Interviewer: The target is a bacterial DUF4258 domain-containing protein, and the site spans a helix, several strands and loops rich in charged residues.

Its sequence is: MAANVLDQVRAAAAKKVLYLPHAVRQMSRPSRMISPAEVDAAIAAGELIEDYPEDVRGHSCLLLGSGDSGRPIHVVCAPKPDYLAIITAYIPHPEQWSADFKRRK

The starting nanobody, numbered sequentially along its chain, is: EVQLVESGGGLVQPGRSLTLSCAASGSTSSTDAMGWYRQAPGKQRELVAAIWDGLIEYADSVKGRFTISRDNAKNSIYLQMNSLRPEDTALYYCARVEPDKTPRNYWGQGTQVTVSS

How do they meet?

Designer: The binder's framework and CDR loops surround the target loop from Glu54 to Arg57, while CDR2 and CDR3 also reach the helix carrying target His22. All structures and binding effects here, however plausible, are computed rather than measured.

Interviewer: Binder Pro99, in CDR3, rests against target His22. Does swapping Pro99 to Leu make the binder stickier?

Designer: No, it is predicted to be less sticky, and no reliable pose emerges. Leucine may be too bulky here.

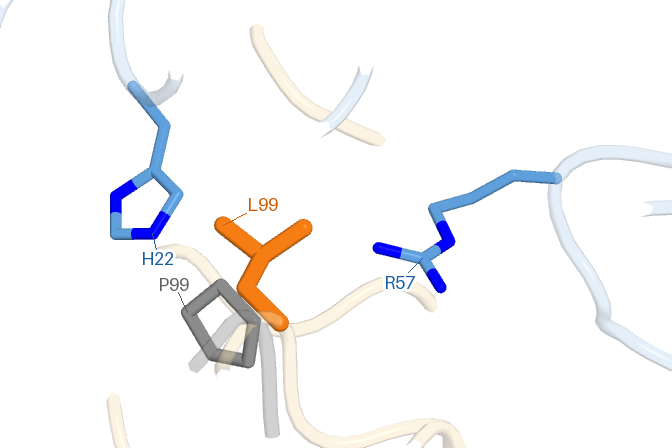
Pro99 to Leu near target His22 and Arg57, with the old side chain gray, the new one orange and target residues blue. Here and below, any dashes link polar atoms that lie close in one sampled model; the discussion ignores those that don't recur across predictions.

Interviewer: CDR3's Asn105 hydrogen-bonds to the backbone of target Glu54. Does Asn105 to Ile reduce the hold?

Designer: Yes, the predicted hold is reduced. The pose is uncertain, but isoleucine probably gives up that bond without a useful replacement.

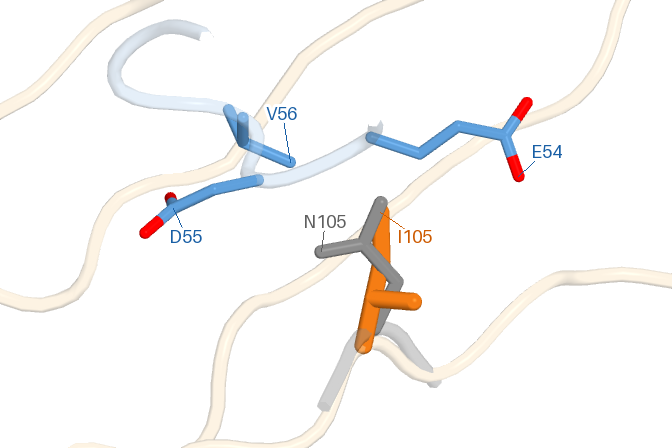
Asn105 to Ile, laid onto the earlier pose beside target Glu54, Asp55 and Val56.

Interviewer: At that same backbone contact, where does Asn105 to Asp stand?

Designer: Behind the starting design in predicted binding, with no dependable pose. A negative charge may sit poorly beside target Glu54 and Asp55.

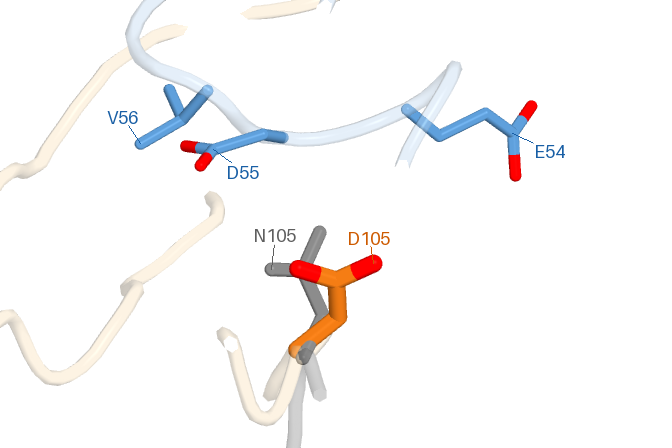
Asn105 to Asp beside target Glu54, Asp55 and Val56.

Interviewer: CDR3's Val97 leans on target Arg57. Does Val97 to Lys make the binder stickier?

Designer: No, it is modelled as about equally sticky, so valine stays. Lysine touches target Asp55, Val56 and Arg57, but repulsion from that arginine and lost contacts at binder Thr102 and Pro103 may cancel the gain.

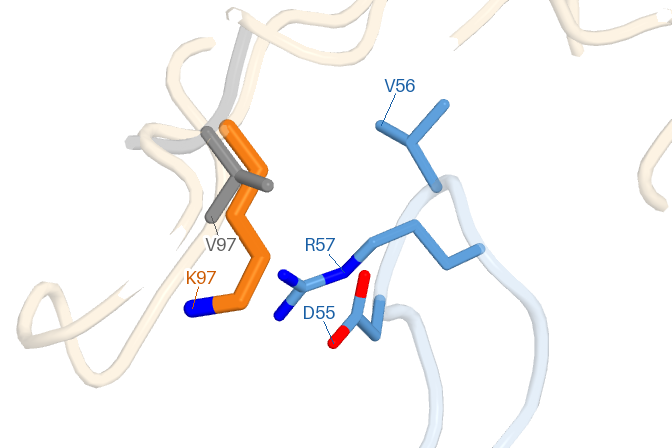
Val97 to Lys against target Asp55, Val56 and Arg57.

Interviewer: This round combines Gly35 to Met in CDR1 with Asp100 to Leu and Pro103 to Ser in CDR3. Gly35 grazes target Val56, Asp100 hydrogen-bonds to target His22 and touches Gln26, and Pro103 meets target Tyr52 and Asp55. Is the hold reduced?

Designer: Yes, the computed hold weakens, with no clear pose. Lost contacts or crowding by methionine could be responsible.

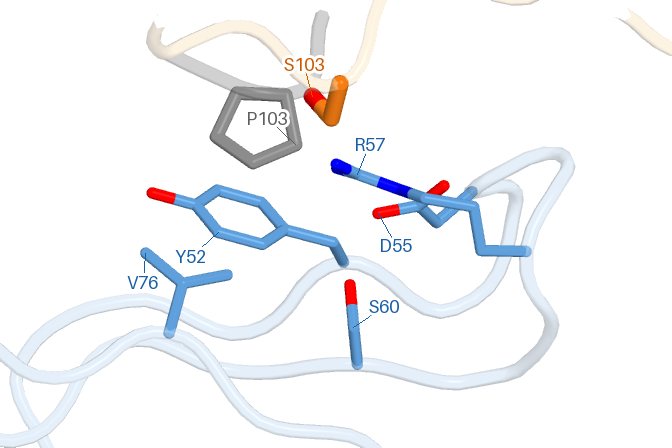
Pro103 to Ser among target Tyr52, Asp55, Arg57, Ser60 and Val76.

Interviewer: CDR2's Trp52 lies against target Leu20 and Arg57. Where does Trp52 to Tyr stand?

Designer: Ahead in predicted binding, making it the current lead. Tyrosine keeps both contacts and adds a hydrogen bond to target Lys80, the likely source of the gain.

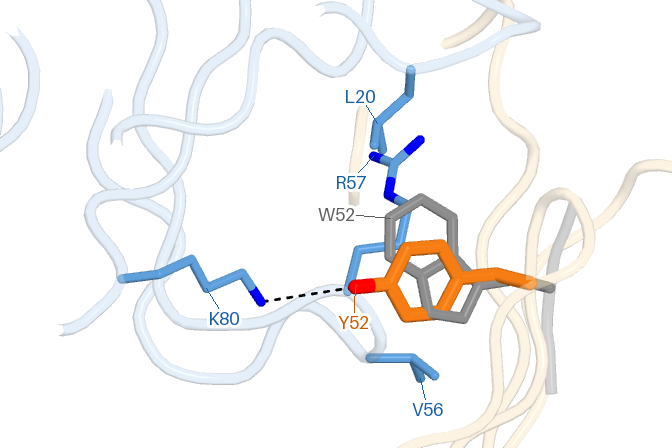
Trp52 to Tyr with target Leu20, Val56, Arg57 and Lys80.

Interviewer: CDR2's Asp53 touches target Pro21 and His22, bonds to the latter's backbone, and forms a salt bridge with target Arg25. Binder Gly35 and Ala95 skim target Val56. Do Gly35 to Leu, Asp53 to Tyr and Ala95 to Val make it stickier?

Designer: No, far less sticky by prediction, with no trustworthy pose. Losing the salt bridge is one plausible cause, and added bulk is another.

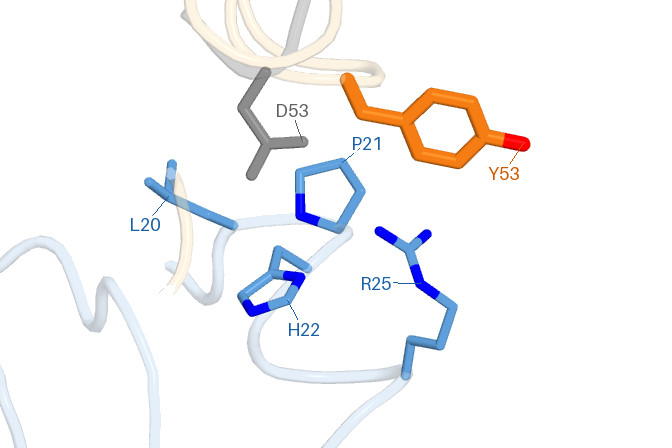
Asp53 to Tyr beside target Leu20, Pro21, His22 and Arg25.

Interviewer: Binder Tyr52 meets target Leu20, Arg57 and Lys80, binder Glu57 pairs with that lysine, and Pro99 touches target His22. Do Tyr52 to Gly, Glu57 to Leu and Pro99 to Leu reduce the hold?

Designer: Yes, the expected hold drops sharply, and the pose is unresolved. Removing the ring and both partners of target Lys80 probably compounds the cost of Leu99.

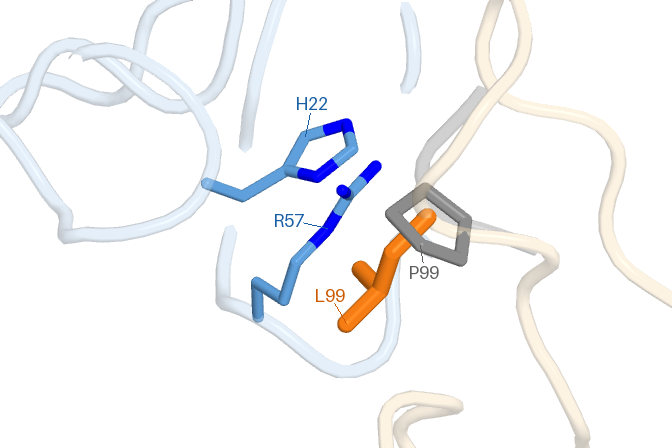
Pro99 to Leu near target His22 and Arg57.

Interviewer: CDR1's Met34 brushes target Val56, binder Val97 now rests on it, and Asn105 bonds to target Glu54's backbone. Where do Met34 to Asp, Val97 to Asn and Asn105 to Glu leave the design?

Designer: About level with the current lead in predicted binding, so they are dropped. Asp34 stays marginal, while Asn97 and Glu105 bond to the target backbone at Val56 and Asp55, respectively. Repulsion between Glu105 and target Glu54 may offset those bonds.

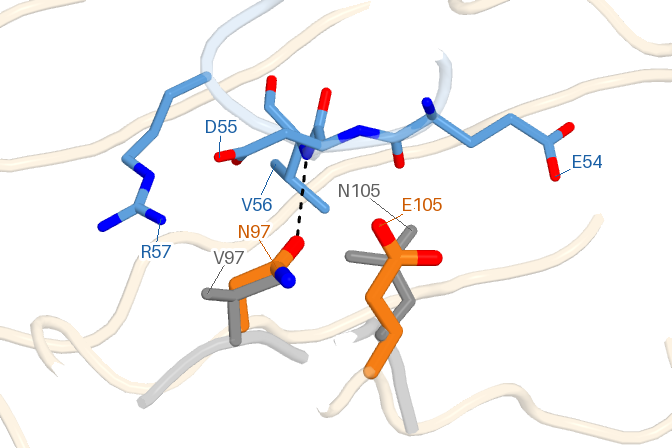
Val97 to Asn and Asn105 to Glu along target Glu54 through Arg57.

Interviewer: CDR2's Leu55 grazes target Leu20, Pro99 touches target His22, and CDR3's Thr102 touches and hydrogen-bonds to target Arg104. Do Leu55 to Ile, Pro99 to Ser and Thr102 to Pro make it stickier?

Designer: Yes, it is predicted to be stickier, and all three carry forward. Ile55 remains peripheral, Ser99 hydrogen-bonds to target His22 and Arg57, and Pro102 settles against target Tyr90 and Trp97. Together these may outweigh the hydrogen bonds lost by binder Tyr52 and Asp100.

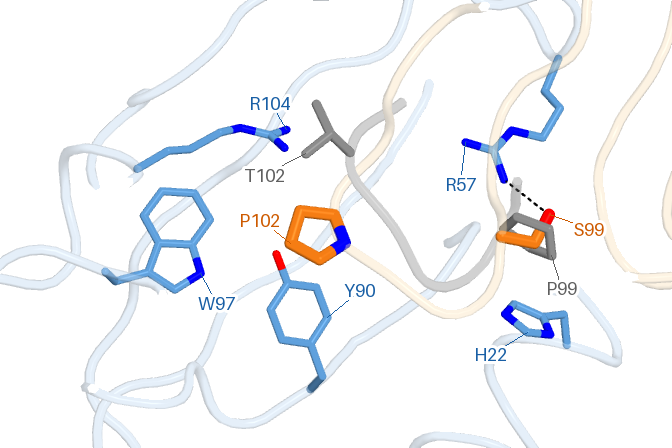
Pro99 to Ser and Thr102 to Pro with target His22, Arg57, Tyr90, Trp97 and Arg104.

Interviewer: Binder Asn105 still bonds to target Glu54's backbone. Does Asn105 to Phe reduce the hold?

Designer: No, the modelled hold becomes firmer, and the swap is kept. Phenylalanine lies against target Tyr52 and Asp55. Its flat ring probably repays the lost bond with packing that branched isoleucine cannot supply.

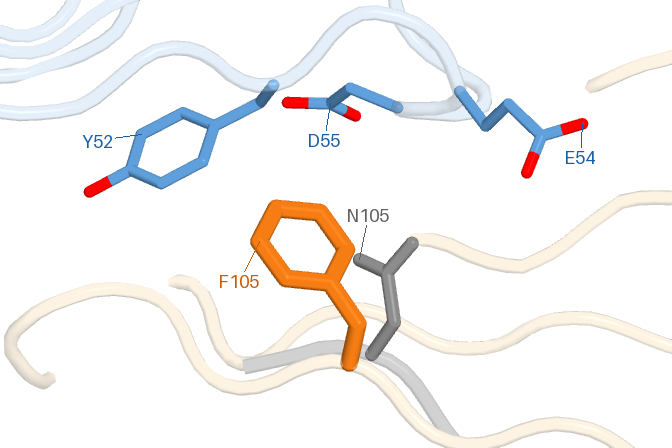
Asn105 to Phe beside target Tyr52, Glu54 and Asp55.

Interviewer: CDR3's Lys101 has no consistent partner. Where does Lys101 to Glu stand?

Designer: Roughly level in computed binding, so the current lead stays. Glutamate forms a salt bridge with target Arg32 and touches Tyr90, but binder Pro102 loses that tyrosine and Asp53 loses packing against target His22, perhaps an even trade.

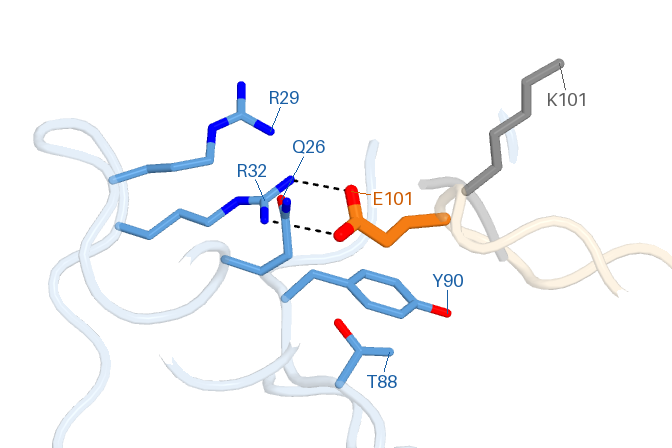
Lys101 to Glu among target Gln26, Arg29, Arg32, Thr88 and Tyr90.

Interviewer: CDR1's Ala33 sits against target Arg57. Does Ala33 to Ser make it stickier?

Designer: No, it is predicted to be far less sticky. The binder adopts a different pose, with Ser33 just reaching target Pro30. The contacts don't explain so large an effect from one hydroxyl.

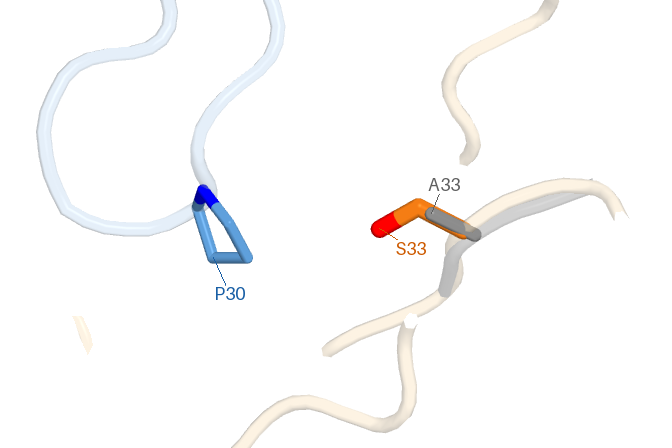
Ala33 to Ser near target Pro30, with the old binder laid onto the new pose.

Interviewer: Binder Met34 skims target Val56, CDR2's Ala50 presses against it, and Asp53 engages target Pro21, His22 and Arg25. Do Met34 to Pro, Ala50 to Val and Asp53 to Glu reduce the hold?

Designer: Yes, the predicted hold falls greatly, without a settled pose. Proline may distort the backbone, valine may crowd the site, or the longer acid may miss its partners.

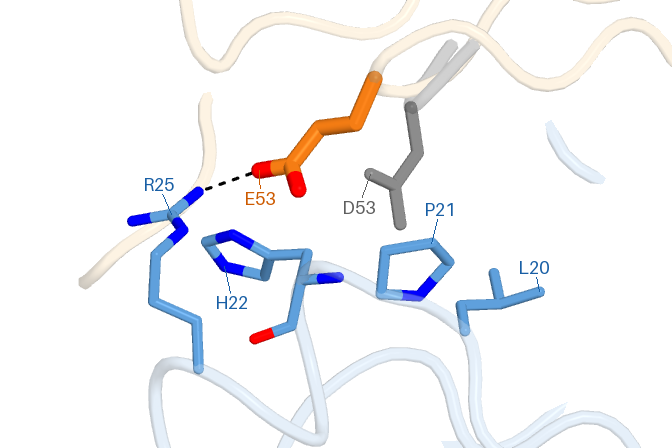
Asp53 to Glu beside target Leu20, Pro21, His22 and Arg25.

Interviewer: Binder Ala33 touches target Arg57, Lys101 lacks a partner, and CDR3's Arg104 lies near the target's own Arg104. Where do Ala33 to Ser, Lys101 to Glu and Arg104 to Glu leave it?

Designer: Ahead in predicted binding, so this becomes the current lead. Ser33 keeps alanine's contact, Glu101 pairs with target Arg32, and Glu104 only grazes target Arg104. Binder Asp100 gains a salt bridge to target Arg57 as Ser99 loses its bonds. Relieving repulsion plausibly helps, though the swap at 104 is not isolated. Why serine is tolerated here, unlike on its own, is unclear.

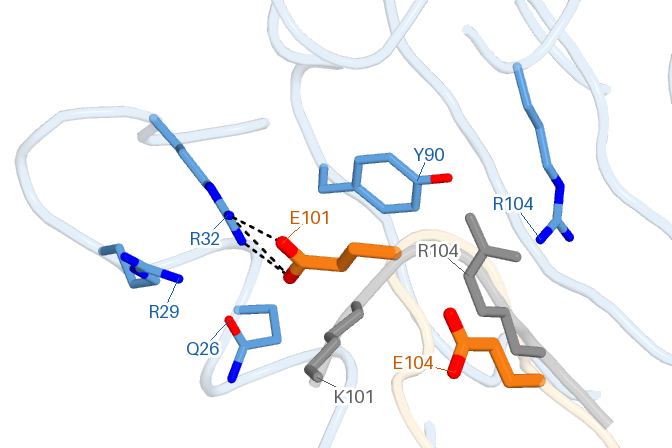
Lys101 to Glu and Arg104 to Glu with target Gln26, Arg29, Arg32, Tyr90 and Arg104.

Interviewer: Binder Glu57 pairs with target Lys80, Val97 touches target Arg57, and Glu104 brushes target Arg104. Do Glu57 to Gln, Val97 to Trp and Glu104 to Tyr make it stickier?

Designer: No, it is expected to be much less sticky. Trp97 spreads over target Tyr52 and Glu54 through Val56, while Tyr104 stays marginal. Both links to target Lys80 vanish, as do binder Asp53's polar bonds, suggesting that the extra packing cannot replace them.

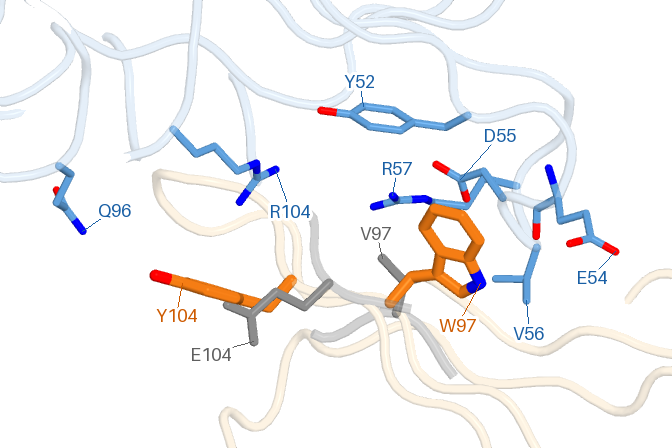
Val97 to Trp and Glu104 to Tyr with target Tyr52, Glu54 through Arg57, and Arg104.

Interviewer: Binder Ser33 meets target Arg57, Glu101 meets target Arg32 and Tyr90, and Pro102 meets target Trp97 and Arg104. Do Ser33 to Thr, Glu101 to Lys and Pro102 to Ile reduce the hold?

Designer: Yes, the computed hold is far weaker. The pose changes, leaving Thr33 near target Pro30, and Lys101 and Ile102 by target Tyr19. Charge reversal, a looser CDR3 or crowding at 33 could contribute.

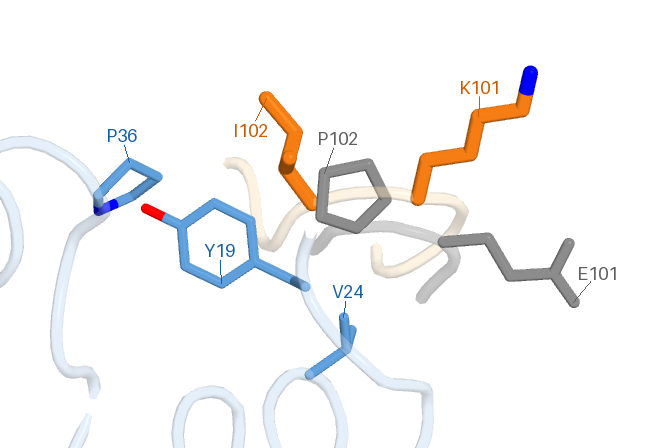
Pro102 to Ile and Glu101 to Lys near target Tyr19, Val24 and Pro36, with the old binder laid onto the new pose.

Interviewer: Binder Ser33 and Tyr52 touch target Arg57, the tyrosine also meets target Leu20 and Lys80, and Glu104 skims target Arg104. Where do Ser33 to Ala, Tyr52 to Trp and Glu104 to Arg leave it?

Designer: Behind the current lead in modelled binding. Ala33 and Trp52 preserve the packing, and binder Arg104 finds no stable partner. Losing tyrosine's bond to target Lys80 and Asp53's bonds to target His22 and Arg25 probably matters.

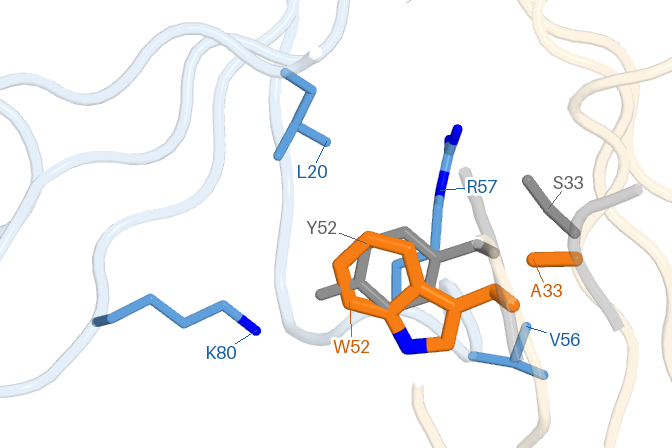
Tyr52 to Trp and Ser33 to Ala with target Leu20, Val56, Arg57 and Lys80.

Interviewer: Binder Asp100 touches target His22 and Thr88 and pairs with target Arg57. Does Asp100 to Tyr make it stickier?

Designer: No, the prediction is far less sticky. Tyrosine merely brushes target Val24, and binder Pro103 loses target Val76. This spot seems to suit a small acid that can pair with arginine.

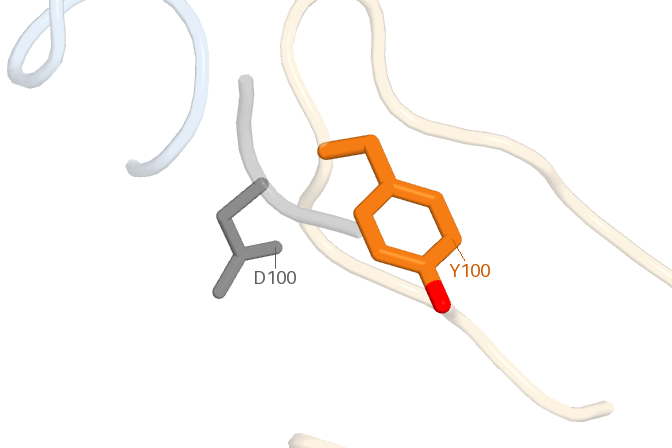
Asp100 to Tyr, with the old binder laid onto the new pose.

Interviewer: Which design comes out best overall?

Designer: The one carrying Ala33 to Ser, Trp52 to Tyr, Leu55 to Ile, Pro99 to Ser, Lys101 to Glu, Thr102 to Pro, Arg104 to Glu and Asn105 to Phe. It is predicted to bind far better than the start, with a confidently modelled interface.

Its sequence is: EVQLVESGGGLVQPGRSLTLSCAASGSTSSTDSMGWYRQAPGKQRELVAAIYDGIIEYADSVKGRFTISRDNAKNSIYLQMNSLRPEDTALYYCARVESDEPPEFYWGQGTQVTVSS

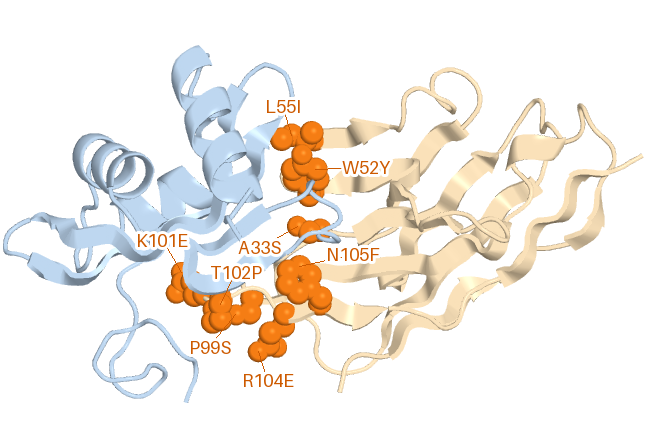
The final complex, with the target pale blue, the binder pale orange and side chains that differ from the start as orange spheres.

Interviewer: What does this target want from a binder?

Designer: The predictions favor a close fit around the target's Glu54 to Arg57 loop, from framework Tyr37, Arg45, Leu47 and Trp107 and compact residues at binder positions 33, 50 and 97. They favor acids facing the target's positive charges: binder Asp53, Glu57, Asp100 and Glu101 pair with target Arg25, Lys80, Arg57 and Arg32, respectively, although Glu101 alone brings no clear gain.

Single swaps support two aromatic rings on the binder, Tyr52 for packing plus a hydrogen bond and Phe105 for packing against target Tyr52. Binder Ser99, Pro102 and Glu104 have support only in combination.

The predictions disfavor leucine at binder position 99, tyrosine at 100, isoleucine or aspartate at 105, and combinations that remove CDR2's salt bridges. Position 33 calls for care, since even serine's predicted effect depends on the swaps that accompany it.